# Designing a nanobody against a dodecin domain-containing protein

The target, a dodecin domain-containing protein: MSSVAKIIEVIGVSSKGWEDAAQTAINEAKKTVHGIHGIKIQDMTADIDNAGNIVRYKTTVKISFGVER

The starting nanobody (VHH), numbered sequentially along the chain: QVQLVETGGGLVQPGGSLKLSCAASGSISSFDLLGWYRQAPGKQRELVATMLSDGRTASEDSVKGRFTISRDNAKNTVYLQMNSLKPEDTAVYYCNAFKIGLDGKTYWGQGTQVTVSS

Predicted structure:
């Protein structure tokens, strides 16, 4: 028997840190996706203002979930 | 239920170096992000540097090139090597560990004071 999983990438945003941004992304994904069984941090970036201060942390999370055939 | 304890803080002259240590009561290899934050008096806590489980790191621009995060999995310890210290680096430094999940958990140490005085 074969099975298929779908993968989405979600970007979470936070003013606190990359870990909070990651959890934000997961919390949003949970609203629309069922059966999450894989989660990993794919990337971390930041928005910077003109003074060089980080104003937003962005964490890209790769989420896999099951799809039945 | 993981405890994080920071050590290595102290008083240092501008241009000096310090190495902070963060000892964990459990395995640090199980965390997805390990990091250091700092908080100066009257300011919000800010991220300094972080490390993913695969070894990739990221840091705030103001410390880039001067601070290096590292870890020793065998000793369950995270480090922050701080070079070319400036008075504006004066803060309480906190160790942070994060495990990603449906209800992810963040752990914080109690902090260690770093003072850079001219």
């Amino acid at each position: 028997m074969s099975s298929v999983a779908k993968i989405i990438e979600v970007i979470g945003v936070s003013s606190k840190g990359w870990e909070d941004a990651a959890q934000t992304a997961i919390n949003e994904a949970k609203k629309t996706v069922h059966g999450i069984h894989g989660i990993k941090i794919q990337d971390m970036t930041a928005d910077i203002d003109n003074a060089g201060n980080i104003v937003r942390y962005k964490t890209t999370v790769k989420i896999s979930f099951g799809v039945e055939r | 239920q993981v405890q994080l304890v920071e050590t290595g803080g102290g008083l240092v002259q501008p241009g000096g170096s310090l190495k902070l240590s963060c000892a964990a009561s459990g395995s640090i290899s199980s965390f997805d992000l390990l990091g250091w934050y700092r908080q100066a008096p009257g300011k919000q806590r800010e991220l300094v540097a972080t490390m993913l489980s695969d070894g990739r790191t990221a840091s705030e621009d103001s410390v880039k090139g001067r601070f290096t995060i590292s870890r020793d999995n065998a000793k369950n310890t995270v480090y922050l090597q701080m070079n070319s210290l400036k008075p504006e680096d004066t803060a309480v430094y906190y160790c942070n560990a994060f495990k990603i999940g449906l209800d992810g958990k963040t752990y914080w140490g109690q902090g260690t004071q770093v003072t850079v005085s001219s």

All structures and effects here were predicted by computation and assessed at the interface, not measured.

## The CDR3 region

Relative to the starting sequence, which served as the first baseline, Gly101Trp/Leu102Gln was predicted to weaken the interaction. It put a bulky ring in place of a flexible CDR3 glycine and made the next residue polar. Neither version docked with confidence, so no contacts could explain the difference.

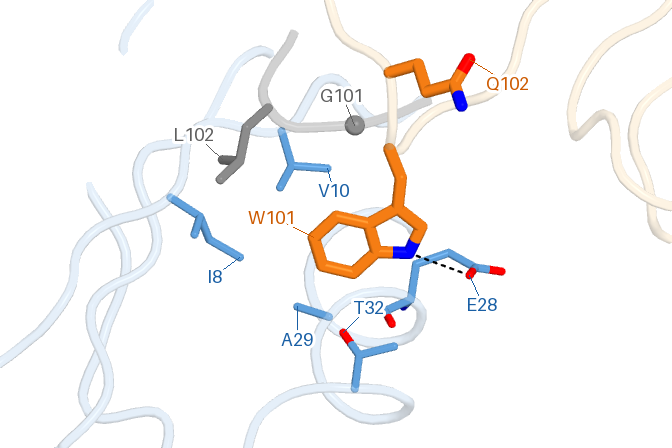
Gly101Trp/Leu102Gln near target Ile8, Val10 and Glu28, with the old binder overlaid on the new pose (old side chains gray, new ones orange, target residues blue). The close-ups each come from a single predicted structure, whose polar contacts are dashed; the discussion ignores those that don't recur across predictions.

Introducing Gly101Arg/Leu102Ile lowered the predicted affinity. This time the same CDR3 positions received a positive charge and a leucine isomer that branches closer to the backbone. The binder's placement remained uncertain.

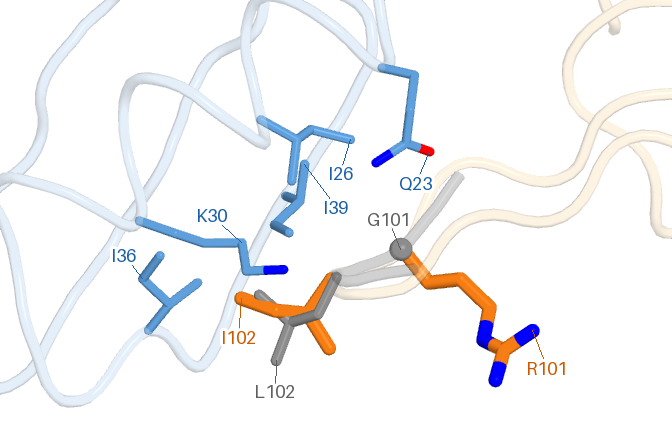
Gly101Arg/Leu102Ile with target Gln23, Ile26 and Lys30.

Bearing Arg56Ser/Phe98Met, the binder was expected to bind less strongly. CDR2 gave up a long, charged side chain and CDR3 an aromatic ring, but without a reliable complex I could not attribute the loss to either.

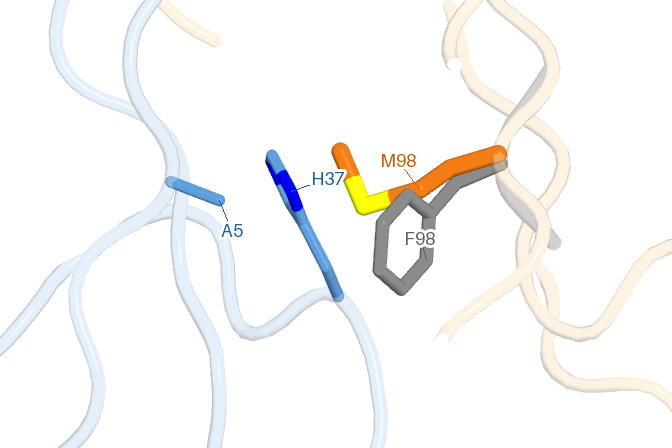
Phe98Met near target Ala5 and His37, with the old binder overlaid on the new pose.

With Leu102Ile/Asp103Gly, modelled binding was diminished. Replacing the aspartate removed a negative charge and would tend to loosen CDR3. Again, no trustworthy binding mode emerged.

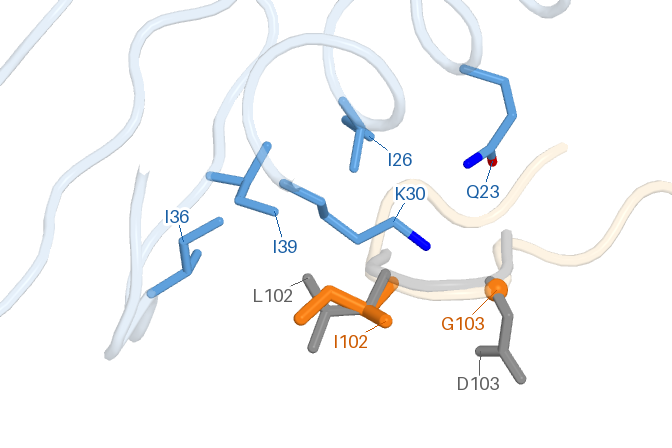
Leu102Ile/Asp103Gly with target Gln23, Ile26 and Lys30.

Compared with the baseline, Phe98Tyr/Gly104Pro made the predicted interaction weaker. These changes added a hydroxyl to one CDR3 side chain and restricted the backbone further along. The docking was too uncertain to show which mattered.

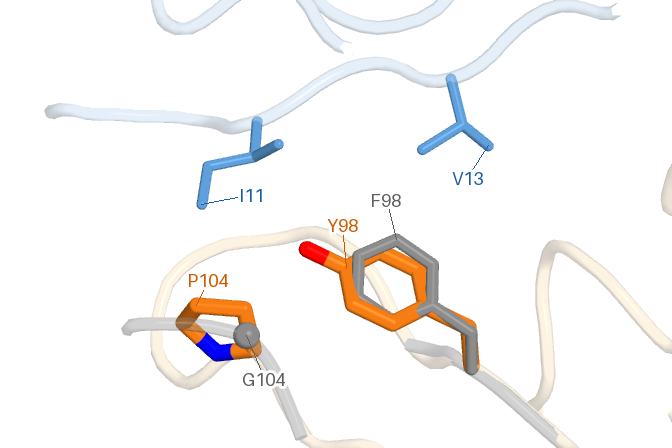
Phe98Tyr/Gly104Pro near target Ile11 and Val13, with the old binder overlaid on the new pose.

Putting Gly101Pro/Leu102Pro into CDR3 reduced the computed affinity. Consecutive prolines stiffen a loop and remove its backbone NH donors at those positions, though there was no dependable pose in which to test that explanation. The starting sequence remained the baseline.

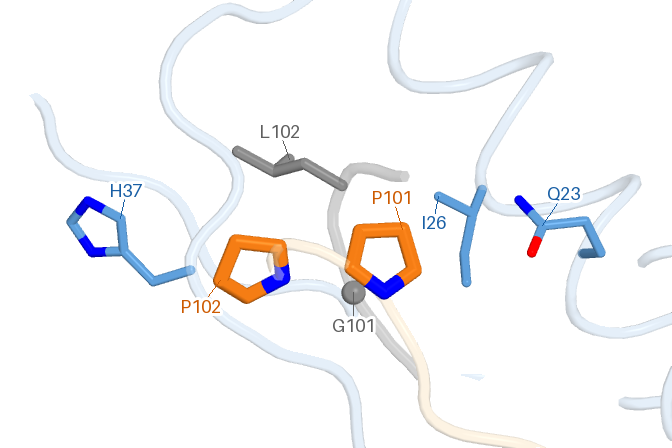
Gly101Pro/Leu102Pro near target Gln23, Ile26 and His37, with the old binder overlaid on the new pose.

## CDR1 position 33 and the surrounding loops

Carrying Leu33Phe/Leu52Ile, the binder was predicted to bind more strongly, and this design became the baseline. A confident complex appeared for the first time. Phe33 in CDR1 lay against the target's helical Trp18, Glu19 and Ala22 and reached its strand residue Ile41. Ile52 in CDR2 packed against target Ile41 and Met44.

I inferred that the ring and the branched chain together covered a largely hydrophobic patch between helix and strand. Since they arrived together, neither could take the credit alone.

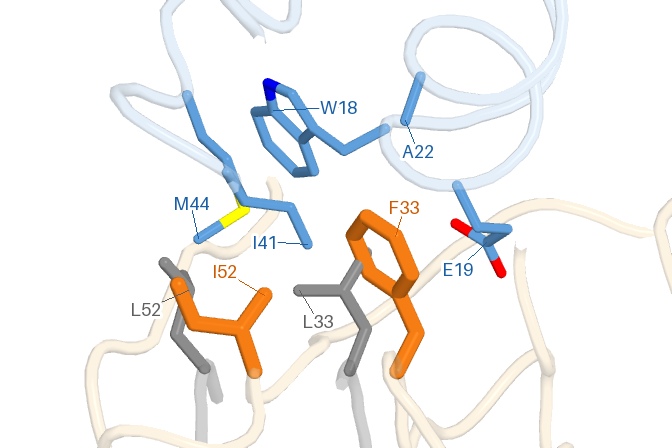
Leu33Phe/Leu52Ile with target Trp18, Glu19, Ala22, Ile41 and Met44.

For Phe33Met/Ser59Lys, predicted binding was reduced. Met33 kept the contacts with target Trp18, Glu19 and Ile41, but exchanged Ala22 for Met44. In CDR2, Ser59 had only grazed target Trp18 and Ile54, and Lys59 merely brushed Trp18. Elsewhere, the binder's Gly104 gained a backbone hydrogen bond to target Gln23, while its Phe98 stopped packing against that residue. A flexible methionine may have filled the patch less well than a flat ring, although the lysine could also have contributed.

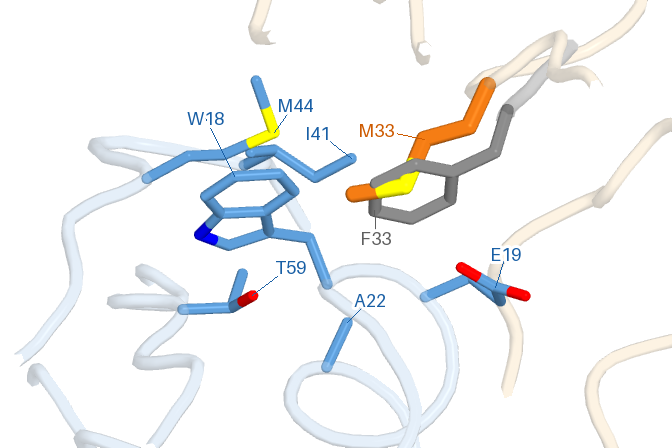
Phe33Met with target Trp18, Glu19, Ala22, Ile41 and Met44.

Against the baseline, Phe33Lys/Arg56His made the modelled interaction far weaker, and the confident pose disappeared. Lysine brought a charge to where Phe33 had covered mostly nonpolar surface. In CDR2, Arg56 had hydrogen-bonded to the backbone of target Ile41 and Gln42, which the shorter histidine might not reach. Either change could have been responsible.

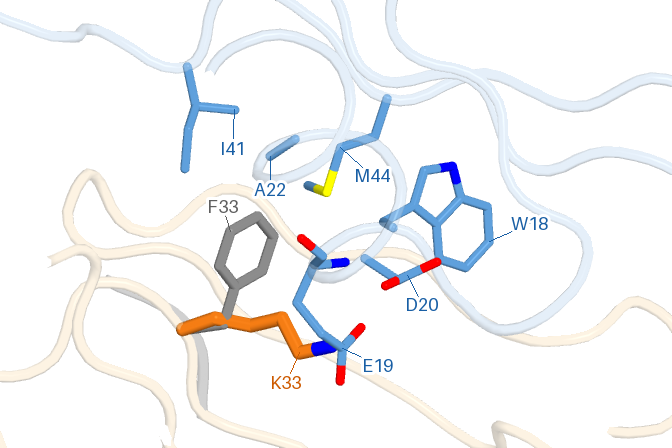
Phe33Lys overlaid on the earlier design's pose, near target Trp18, Glu19, Ala22 and Ile41.

Introducing Ile100Met/Gly104Val into CDR3 sharply lowered the predicted affinity. Ile100 had packed against target Ile26, Ile39 and Ile41, while Gly104 made only glancing contact with target Gln23. The new design could not be placed reliably. Both replacements were hydrophobic, which suggested that shape or loop conformation mattered as well as nonpolar character.

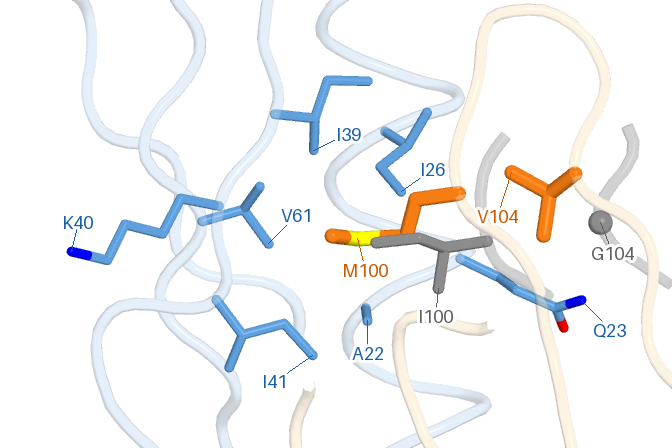
Ile100Met/Gly104Val with target Gln23, Ile26, Ile39 and Ile41.

With the Phe33Tyr/Leu102Tyr substitutions, the binder was expected to bind much less strongly, and its docking became uncertain. The added hydroxyl at position 33 may have been hard to accommodate among target Trp18, Ala22 and Ile41. Leu102 had hydrogen-bonded to target Lys30 through its own backbone. Tyrosine could do that too in principle, but its bulk might have shifted the loop.

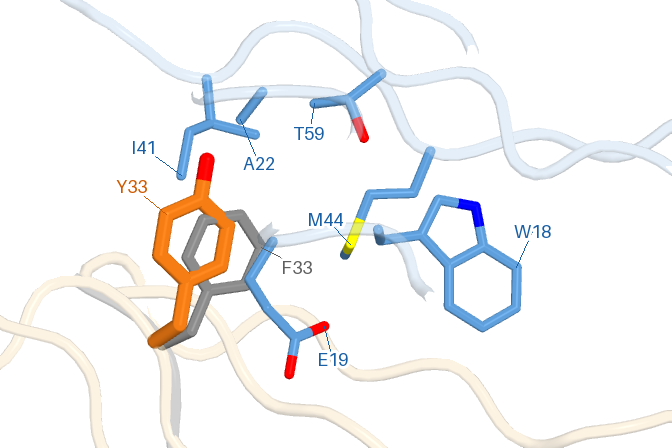
Phe33Tyr overlaid on the earlier design's pose, near target Trp18, Glu19, Ala22 and Ile41.

## CDR2 position 58 and CDR3 position 100

In the Thr50Val/Ala58Tyr design, computed binding was greatly diminished. Both CDR2 residues had rested on target Trp18, with Ala58 also meeting Met44, and no credible pose survived their replacement. Valine is close to threonine in shape, so the rigid tyrosine ring was the more obvious suspect, though it was not tested alone.

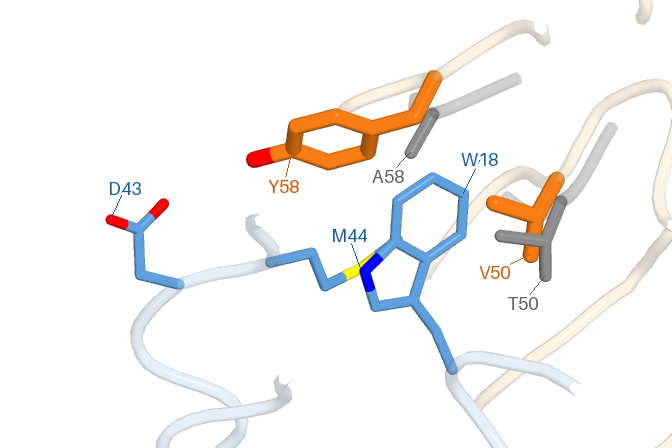
Thr50Val/Ala58Tyr with target Trp18, Asp43 and Met44.

Relative to the baseline, Ala58Gly/Ile100Val was predicted to make the interaction far weaker. The changes trimmed a carbon from each side chain, one facing target Trp18 and Met44 and the other facing the target's isoleucine cluster. The complex was no longer well defined, plausibly because both patches had been left underfilled.

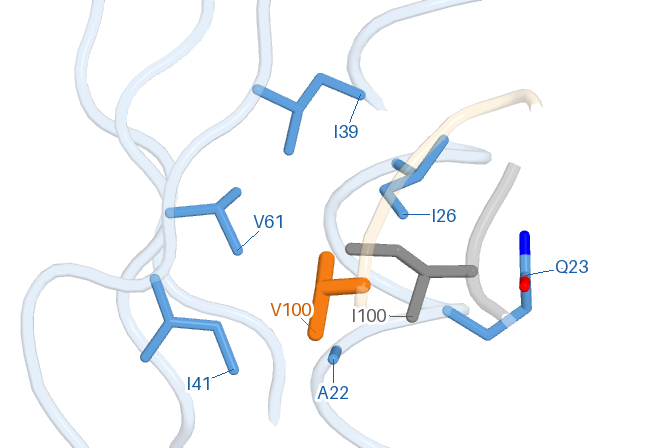
Ile100Val with target Ile26, Ile39 and Ile41.

Bringing in Ala58Val/Ile100His cut the modelled affinity steeply and left the binder without a dependable placement. Histidine offered a polar ring where Ile100 had met target Ile26, Ile39 and Ile41, probably a poor match. Valine added branching close to the backbone beside target Trp18 and Met44, but its effect could not be separated out.

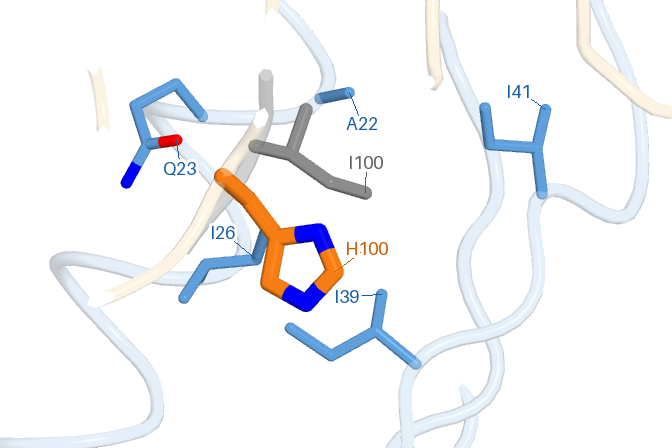
Ile100His overlaid on the earlier design's pose, near target Ile26, Ile39 and Ile41.

Bearing Ile100Leu/Gly104Ala, the binder was predicted to bind more strongly, and both changes were carried into the baseline. Leu100 kept the packing against target Ile26, Ile39 and Ile41 and extended it to Ala22 and Gln23 on the helix. Ala104 packed against target Gln23, which the glycine had hardly reached.

Leucine has the same atoms as isoleucine but branches further out, which seemed to fit this surface better. The alanine methyl may have both filled a small gap and steadied the loop.

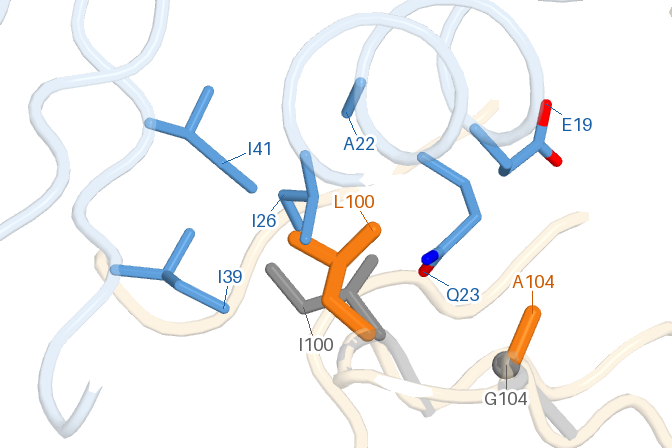
Ile100Leu/Gly104Ala with target Ala22, Gln23, Ile26, Ile39 and Ile41.

## The loops along the target's helix and strand

With Asp32Glu/Phe98Tyr, predicted binding was heavily diminished, and the pose became unreliable. Asp32 in CDR1 had only skimmed target Ile41, whereas Phe98 in CDR3 had packed against target Glu19 and Gln23. Those polar neighbours might have been expected to tolerate a hydroxyl, so the contacts did not readily explain so large a loss.

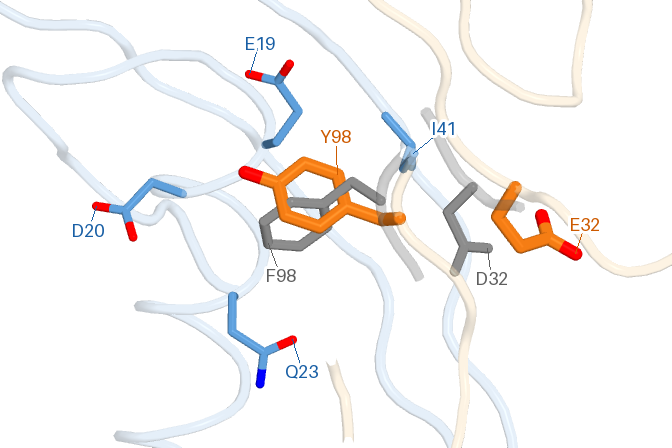
Asp32Glu/Phe98Tyr overlaid on the earlier design's pose, near target Glu19, Gln23 and Ile41.

Compared with the baseline, Ile52Phe/Ala58Tyr made the computed interaction much weaker, with no convincing complex. Ile52 had sat against target Ile41 and Met44, and Ala58 against target Trp18 and Met44. Aromatic rings at both CDR2 positions may have crowded that shared methionine. Tyr58 had now appeared in two steep losses, each time with a different partner.

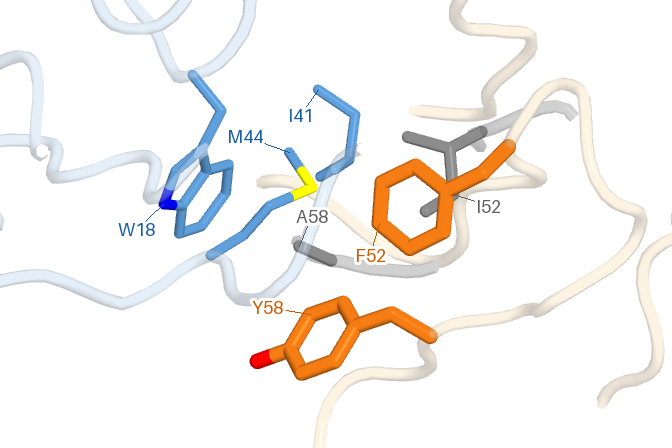
Ile52Phe/Ala58Tyr with target Trp18, Ile41 and Met44.

Introducing Gly101Val/Ala104Pro greatly lowered the expected affinity, and confidence in the docking was lost. Both CDR3 residues had engaged target Gln23, Gly101 through a backbone hydrogen bond and Ala104 through packing. Valine and proline allow fewer backbone conformations, so the loop may have been unable to keep its shape around that glutamine.

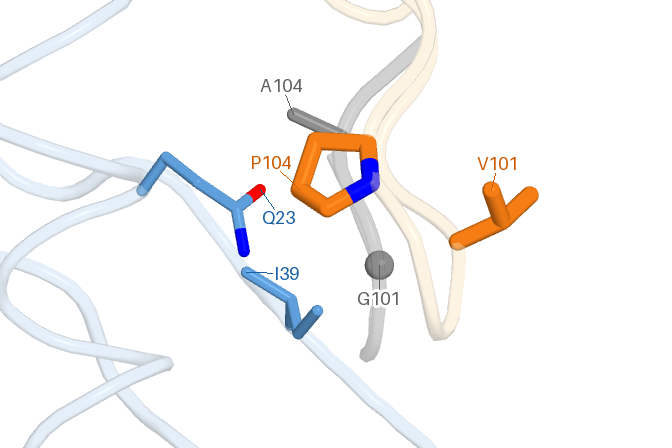
Gly101Val/Ala104Pro overlaid on the earlier design's pose, near target Gln23 and Ile39.

Carrying Thr50Leu/Ala58Arg, the binder was modelled as binding more strongly, and this design became the baseline. Thr50 had by then been only lightly touching target Trp18, Glu19 and Met44, whereas Leu50 packed against Trp18 and Glu19. Arg58 retained alanine's contacts with target Trp18 and Met44, adding a salt bridge to Asp43 and a hydrogen bond to the Met44 backbone.

Size alone was therefore unlikely to have been the trouble with tyrosine at 58. Arginine's flexible stem could apparently lie along the nonpolar surface while delivering its charge to the strand. The gain came despite losses elsewhere: the binder's Tyr37 stopped packing against target Glu19, and its Leu47 and Glu60 lost, respectively, their packing and hydrogen bond with target Tyr57.

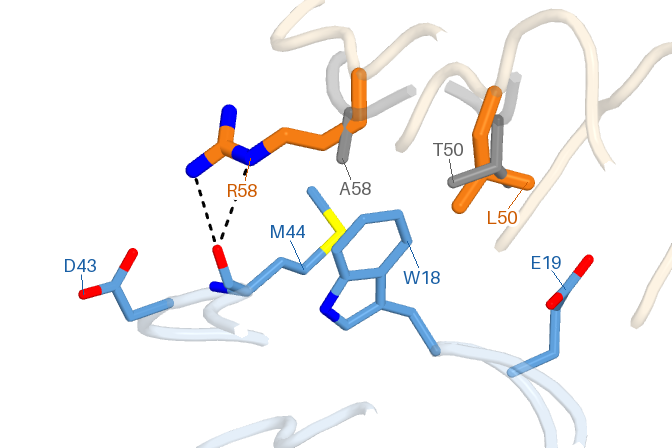
Thr50Leu/Ala58Arg with target Trp18, Glu19, Asp43 and Met44.

## What this target wants from a binder

The best design combined Leu33Phe/Thr50Leu/Leu52Ile/Ala58Arg/Ile100Leu/Gly104Ala. It had a confident interface and was predicted to bind far better than the start.

Its sequence was: QVQLVETGGGLVQPGGSLKLSCAASGSISSFDFLGWYRQAPGKQRELVALMISDGRTRSEDSVKGRFTISRDNAKNTVYLQMNSLKPEDTAVYYCNAFKLGLDAKTYWGQGTQVTVSS

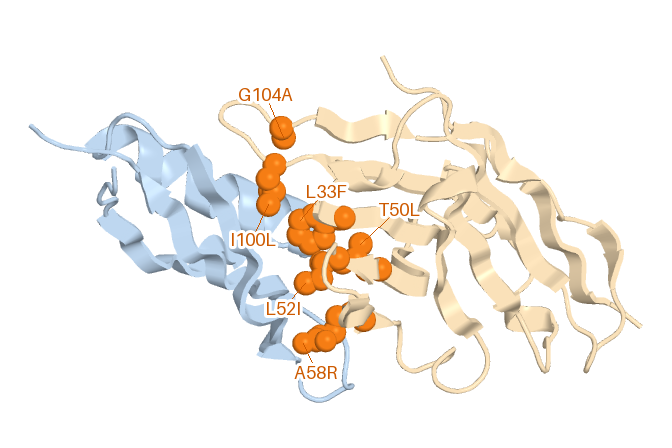
The whole final complex, with the target pale blue, the binder pale orange and side chains that differ from the start as orange spheres.

The predictions favored close hydrophobic packing across the target's helix and neighbouring strand. On the binder, that meant a plain aromatic ring at 33 and branched aliphatic chains at 50 and 52 which, together with framework Leu47, covered the patch around target Trp18, Ala22, Ile41 and Met44. At 100, leucine spanned the helix and the target's Ile26, Ile39 and Ile41 cluster.

Around that core, the models favored well-placed polar groups. Binder Arg56 and Arg58 reached the target strand's backbone, Arg58 also paired with target Asp43, and framework Tyr37 hydrogen-bonded to target Glu19. In CDR3, Phe98 and a small Ala104 packed against target Gln23, while the backbones of Gly101 and Leu102 bonded to target Gln23 and Lys30, respectively.

The predictions disfavored designs with polar or charged groups at binder positions 33 and 100, shortened side chains at 58 and 100, aromatic rings at 52 and 58, or valine and proline at 101 and 104. Every change was tested in a pair, so these preferences are better supported as combinations than as rules for single residues.